User: The target is the archaeal transcription factor Pcc1: MGLSSEKEKLGIEFTFKLSLPSKRHAEIVYKAIKPETLTPPSYRSRASISMENTTITLKITATDFTSLRAAVNSFLKLLKVSKELIDNLKR

The starting nanobody, numbered sequentially along its chain, is: QVQLVESGGGLVQAGGSLRLSCAASGSFGEGDLMGWYRQAPGKERELVAAIASPEVTGYADSVKGRFTISRDNAKNTVYLQMNSLKPEDTAVYYCNFDKWDPRGGSRHEENYWGKGTPVTVSS

Predicted structure:
Amino acid sequence: MGLSSEKEKLGIEFTFKLSLPSKRHAEIVYKAIKPETLTPPSYRSRASISMENTTITLKITATDFTSLRAAVNSFLKLLKVSKELIDNLKR
Amino acid sequence: QVQLVESGGGLVQAGGSLRLSCAASGSFGEGDLMGWYRQAPGKERELVAAIASPEVTGYADSVKGRFTISRDNAKNTVYLQMNSLKPEDTAVYYCNFDKWDPRGGSRHEENYWGKGTPVTVSS
């Protein structure tokens, strides 16, 4: 959700979407990733995650290119791993 | 070492379209992240789009709905389809390949950049 006032003026925002086969799968991914978005010690990047039906949306903002890239890499890998685990379970 | 060659840039009128290509000299593996970045004169380089798999893609808000990233693993090539171009999209576009190394938990992934392909969108 929230960009800081300072971050919104200078920030870089990047949005990822991931579609899952069902609402239950989306809920599982959401619950797995949500905690990682709530406990950042860094002021250089922020992330928020939301779920709509079967789609997970992850927004990442940062004050600079290096911080954005690091956050993007971390969360995209987490999203990919989470989706692969669910794909292997298939229900 | 992976080498990246961008192509497809050029001069286009606002509202037009271009497709950028980034051919890589190595194979894309699982966990690898490919992306397009751009840098306009006097501005910092910004991430435009990224892809880790056909289902895991992301876009900057400024291009969402207009740009589409995709990849062809058989050709080791990443594409950026740019539609509804605006003068604000004028920049040098760089391809990035962030190769993941699963062996090292704390070891950094290999990271490669192309030399860039300029895009100019005239009003």

Reply: All structures and binding outcomes here are computed, not measured.

User: What does the binder swap E55->D do?

Reply: E55, in CDR2, has no assignable contacts because the starting nanobody cannot be placed reliably. Predicted binding is about the same, and the placement stays uncertain. The starting sequence remains the template.

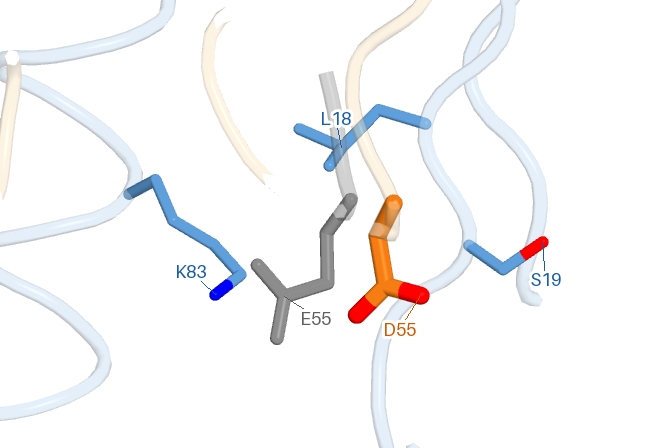
E55->D near target L18, S19 and K83, with the old side chain gray, the new one orange and target residues blue. In every panel, a dashed line is a polar contact in that particular model; a bond that most other predictions lack is treated as absent in the text.

User: What about A52->L?

Reply: A52, also in CDR2, likewise has no clear partner. This candidate is predicted to bind better and becomes the template. L52 rests against target L76, suggesting that the longer hydrophobic side chain anchors the loop on the helix.

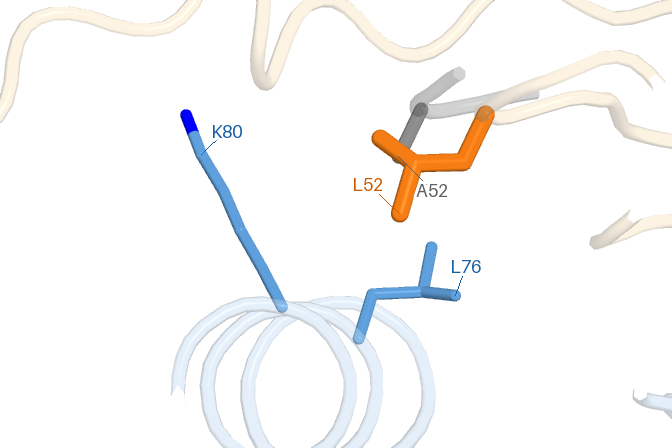
A52->L beside target L76 and K80.

User: And A50->F?

Reply: A50, in CDR2, sits against target F14. The modelled interaction gets much weaker, so alanine stays. No reliable binding arrangement remains, probably because the ring cannot fit where a methyl group does.

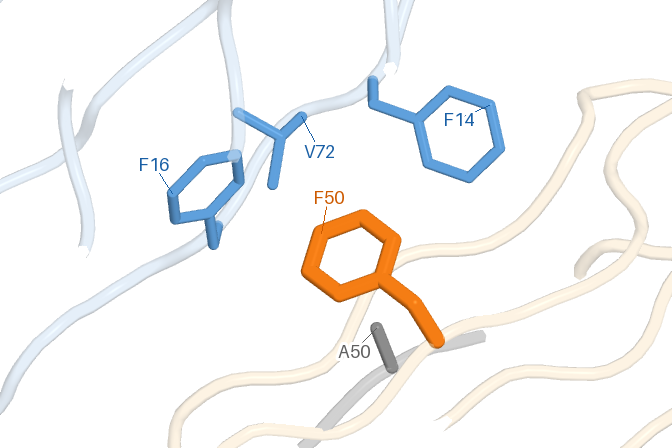
A50->F with target F14, F16 and V72.

User: How does L33->F + M34->I + V56->I fare?

Reply: In CDR1, L33 touches target L76 and M34 has no stable partner. V56, in CDR2, meets target F16 and L18. The result is a large predicted gain, and all three swaps enter the template.

F33 spans target F16 and L76, I56 touches target L18, and I34 still lacks a partner. Binder E55 gains a backbone hydrogen bond to target S19, while binder Y37 loses its hydrogen bond to target R69. The ring may fill the space between strand and helix, though this candidate cannot apportion credit.

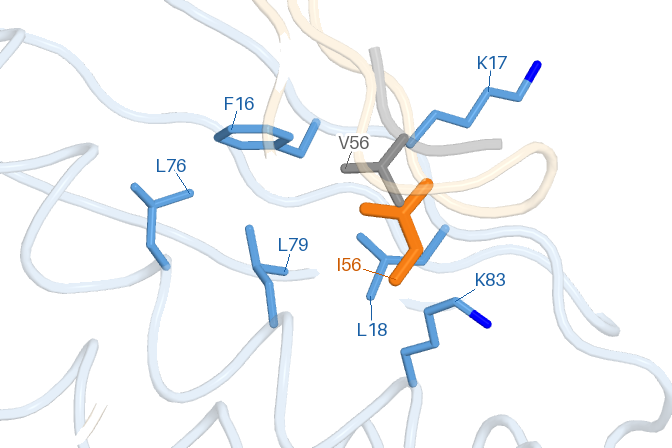
V56->I among target F16, L18, L79 and K83.

User: What happens with L52->F?

Reply: L52 now lies against target L79. The swap is predicted to destabilize the complex greatly and is dropped. F52 touches target L76 instead, so a rigid ring seems to fit this helix less well than leucine.

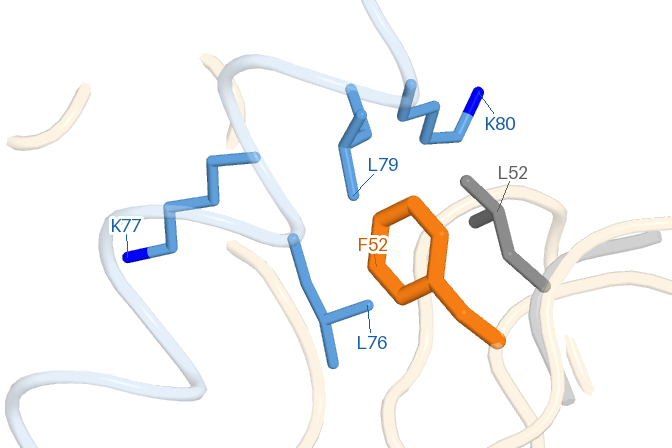
L52->F beside target L76, L79 and K80.

User: And F33->W + I56->P + P102->T?

Reply: F33 contacts target F16 and L76, I56 contacts target L18, and P102 in CDR3 has no lasting contact. This is a much poorer predicted binder, so the template stands.

W33 adds target V72, P56 retains target L18, and T102 grazes target K77, but binder E55 loses its backbone bond to target S19. Proline may distort the neighbouring backbone, although the other swaps could contribute.

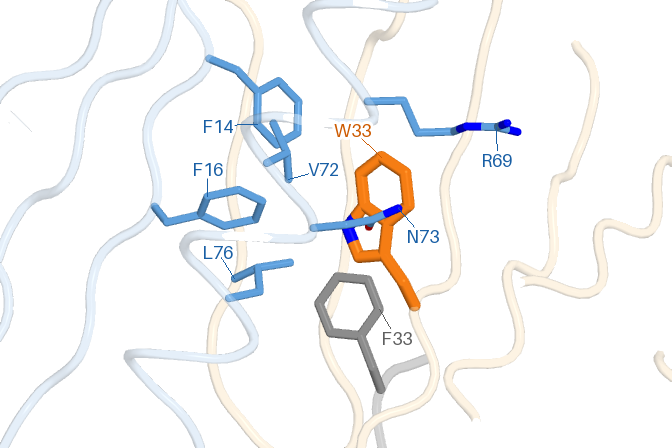
F33->W among target F16, V72 and L76.

User: What about F33->Y + W100->D + N111->D?

Reply: F33 bridges target F16 and L76. In CDR3, W100 lies on target K77 and K80, and N111 brushes target R69. Predicted binding is essentially unchanged, and the template is kept.

Y33 hydrogen-bonds to target N73 and keeps L76 but loses F16. D100 has no persistent contact, while D111 forms a salt bridge with target R69. Gains and losses may cancel.

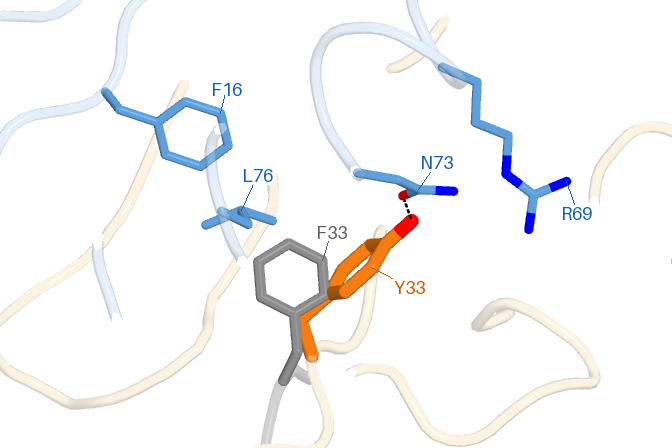
F33->Y with target F16, N73 and L76.

User: What comes of A50->P + L52->F + G58->K?

Reply: A50 touches target F14 and F16, L52 touches target L79, and G58 skims target F14, T15 and F16. The predicted loss is large, and none of these CDR2 swaps is kept. The nanobody can no longer be placed with confidence. L52->F is already unfavourable alone, and proline or lysine may further disturb the fit against the strand.

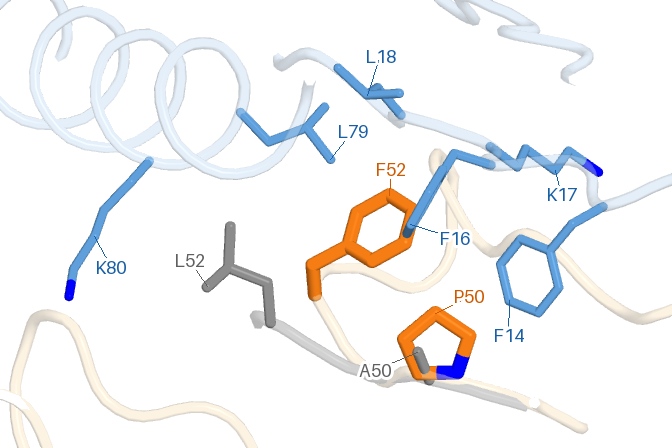
L52->F and A50->P, overlaid on the template's pose, near target F14, F16, L79 and K80.

User: And S53->Y + Y59->N + W100->Y?

Reply: In CDR2, S53 meets target K83 and Y59 shares a backbone hydrogen bond with target T15. W100 rests on target K77 and K80. The candidate is predicted to bind far worse and is set aside.

Y53 and N59 preserve their positions' contacts, and binder Y37 and D98 pick up target R69, but Y100 disengages. That lost packing may matter, yet the contacts do not explain so large a drop.

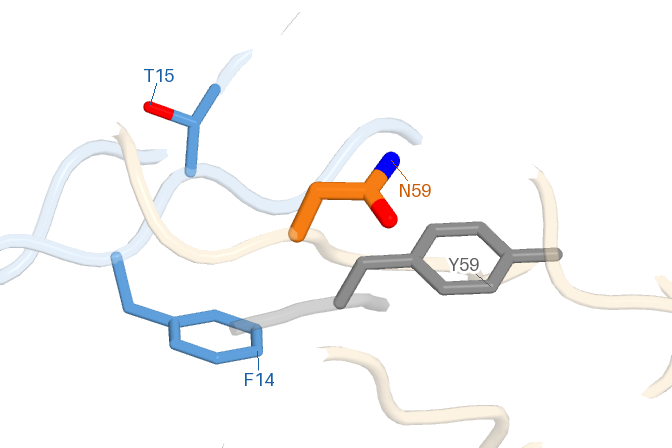
Y59->N beside target F14 and T15.

User: How about E55->N + I56->M + W100->E?

Reply: E55 bonds to the backbone of target S19 and forms a salt bridge with target K90. I56 touches target L18, and W100 touches target K77 and K80. The modelled interaction gets far weaker, leaving the template in place.

N55 keeps the backbone bond and leans on target S19, M56 adds target L76 and L79, and E100 pairs with target K80. The missing bridge to target K90 may outweigh these additions.

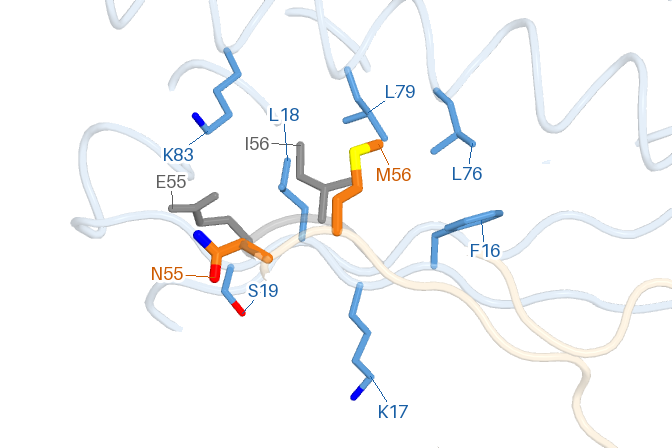
I56->M and E55->N with target L18, S19, L76 and L79.

User: What does E55->D + R107->D + N111->D do?

Reply: E55 engages target S19 and K90, R107 in CDR3 has no regular partner, and N111 just reaches target R69. This is a better predicted binder and becomes the template.

D55 keeps both interactions and touches target I86, though it approaches the like-charged target D87. D107 remains unengaged, and D111 forms a salt bridge with target R69. That bridge, or a more negative binder facing a basic helix, could explain the gain.

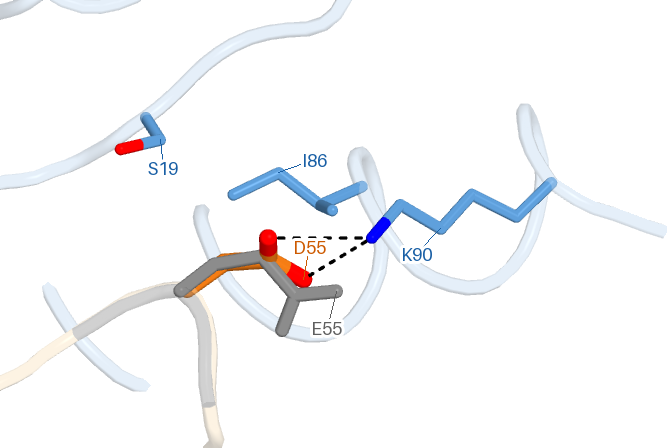
E55->D with target S19, I86 and K90.

User: And E30->Q + A50->F + D98->E?

Reply: E30 in CDR1 grazes target K83, A50 touches target F14, and D98 in CDR3 forms a salt bridge with target R69. A large predicted loss follows, so nothing carries forward. The placement becomes uncertain, as with A50->F alone, making crowding at position 50 the likely cause.

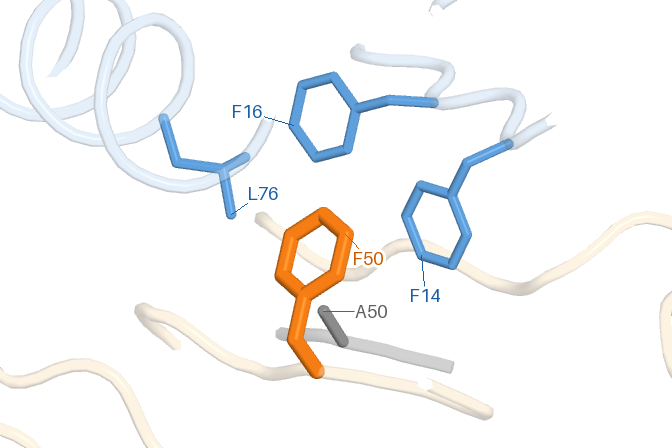
A50->F near target F14, F16 and L76.

User: What about D55->E alone?

Reply: D55 contacts target S19, I86 and K90, close to D87. Predicted binding holds about level, and the template keeps aspartate. E55 retains all three contacts, while binder E46 replaces Y37 against target F65. Either acid seems to serve, so the earlier gain probably comes from R107->D, N111->D or both.

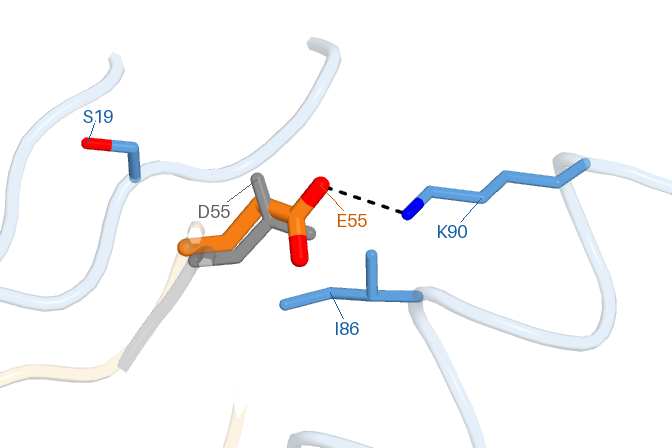
D55->E beside target S19, I86 and K90.

User: And F33->L + D55->E + I56->V?

Reply: F33 now covers target F16, V72 and L76, D55 holds target S19, I86 and K90, and I56 nestles among target L18, L79, S82, K83 and I86. The candidate is predicted to bind worse and is not adopted.

E55 keeps those partners, but L33 reaches only target L76 and V56 only target L18. Binder D98 also loses its bridge to target R69. Since D55->E alone is neutral, reduced hydrophobic bulk at 33, 56 or both is probably responsible.

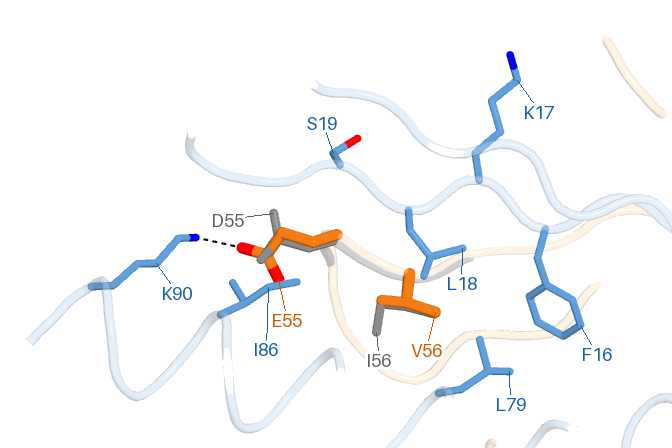
D55->E and I56->V with target L18, S19, I86 and K90.

User: How does F33->M + L52->I + D111->F fare?

Reply: F33 sits on target F16, V72 and L76, L52 lies along target L79, K80 and K83, and D111 pairs with target R69. The swaps are predicted to destabilize the complex strongly and are discarded.

M33 keeps only target V72, I52 shifts to target L76, and F111 touches target R69 without pairing its charge. Binder S53 loses target K83 and binder D55 loses target I86 and K90, while framework A60 and K64 gain target F14 and T15. The nanobody seems to shift, though no single swap can be blamed.

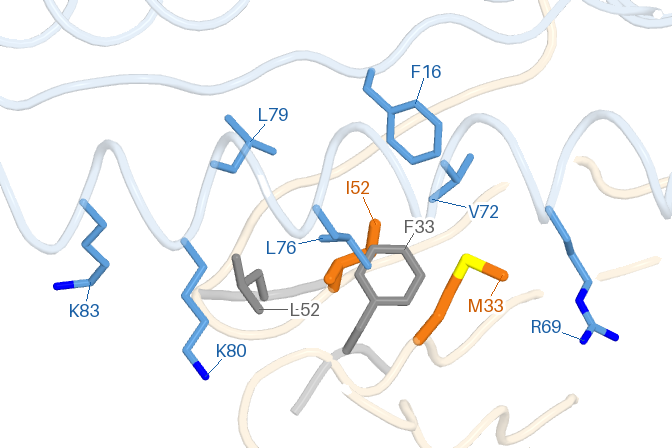
L52->I and F33->M among target F16, V72, L76 and L79.

User: What about D55->M?

Reply: D55 bonds to target S19, touches target I86 and pairs with target K90. The modelled interaction gets much weaker, so aspartate stays. M55 keeps the backbone bond and lies against target S19 and P21, leaving I86 and K90. Binder E46 again replaces Y37 on target F65. Because glutamate is tolerated, losing the negative charge is the likeliest reason.

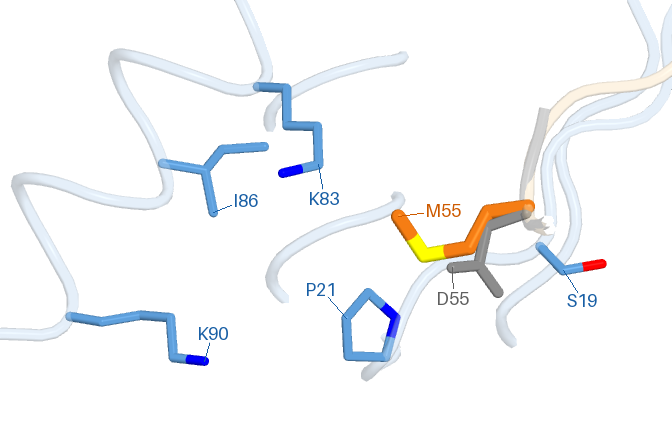
D55->M with target S19, P21, I86 and K90.

User: Which design comes out best, and what does this target want?

Reply: The best carries L33->F + M34->I + A52->L + E55->D + V56->I + R107->D + N111->D. Its interface is confidently modelled, and it is predicted to bind far better than the start.

Its sequence is: QVQLVESGGGLVQAGGSLRLSCAASGSFGEGDFIGWYRQAPGKERELVAAILSPDITGYADSVKGRFTISRDNAKNTVYLQMNSLKPEDTAVYYCNFDKWDPRGGSDHEEDYWGKGTPVTVSS

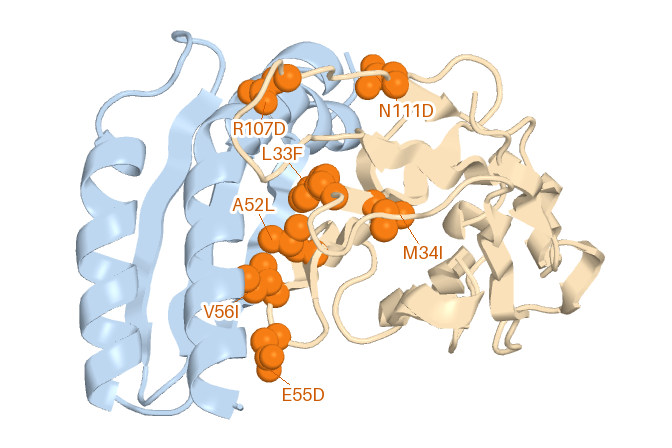
The whole final complex, with the target pale blue, the binder pale orange and side chains differing from the start as orange spheres.

The predictions favor a binder that pairs with the target's strand and fills the hydrophobic surface between strand and helix. Binder D55, T57, Y59 and D61 make backbone hydrogen bonds to target S19, K17, T15 and E13, while framework Y37, E44 and L47 engage the region around target F65 and L68.

For packing, they favor phenylalanine at 33 over target F16, V72 and L76, leucine at 52 along the helix, and isoleucine at 56 between target L18 and I86. Position 50 should stay small. For charge, they favor either acid at 55 facing target K90 and, less certainly, aspartates at 98 and 111 facing target R69.

They argue against phenylalanine at 50 or 52 and an uncharged residue at 55. Proline at 50 or 56 also looks risky, though it appears only alongside other swaps.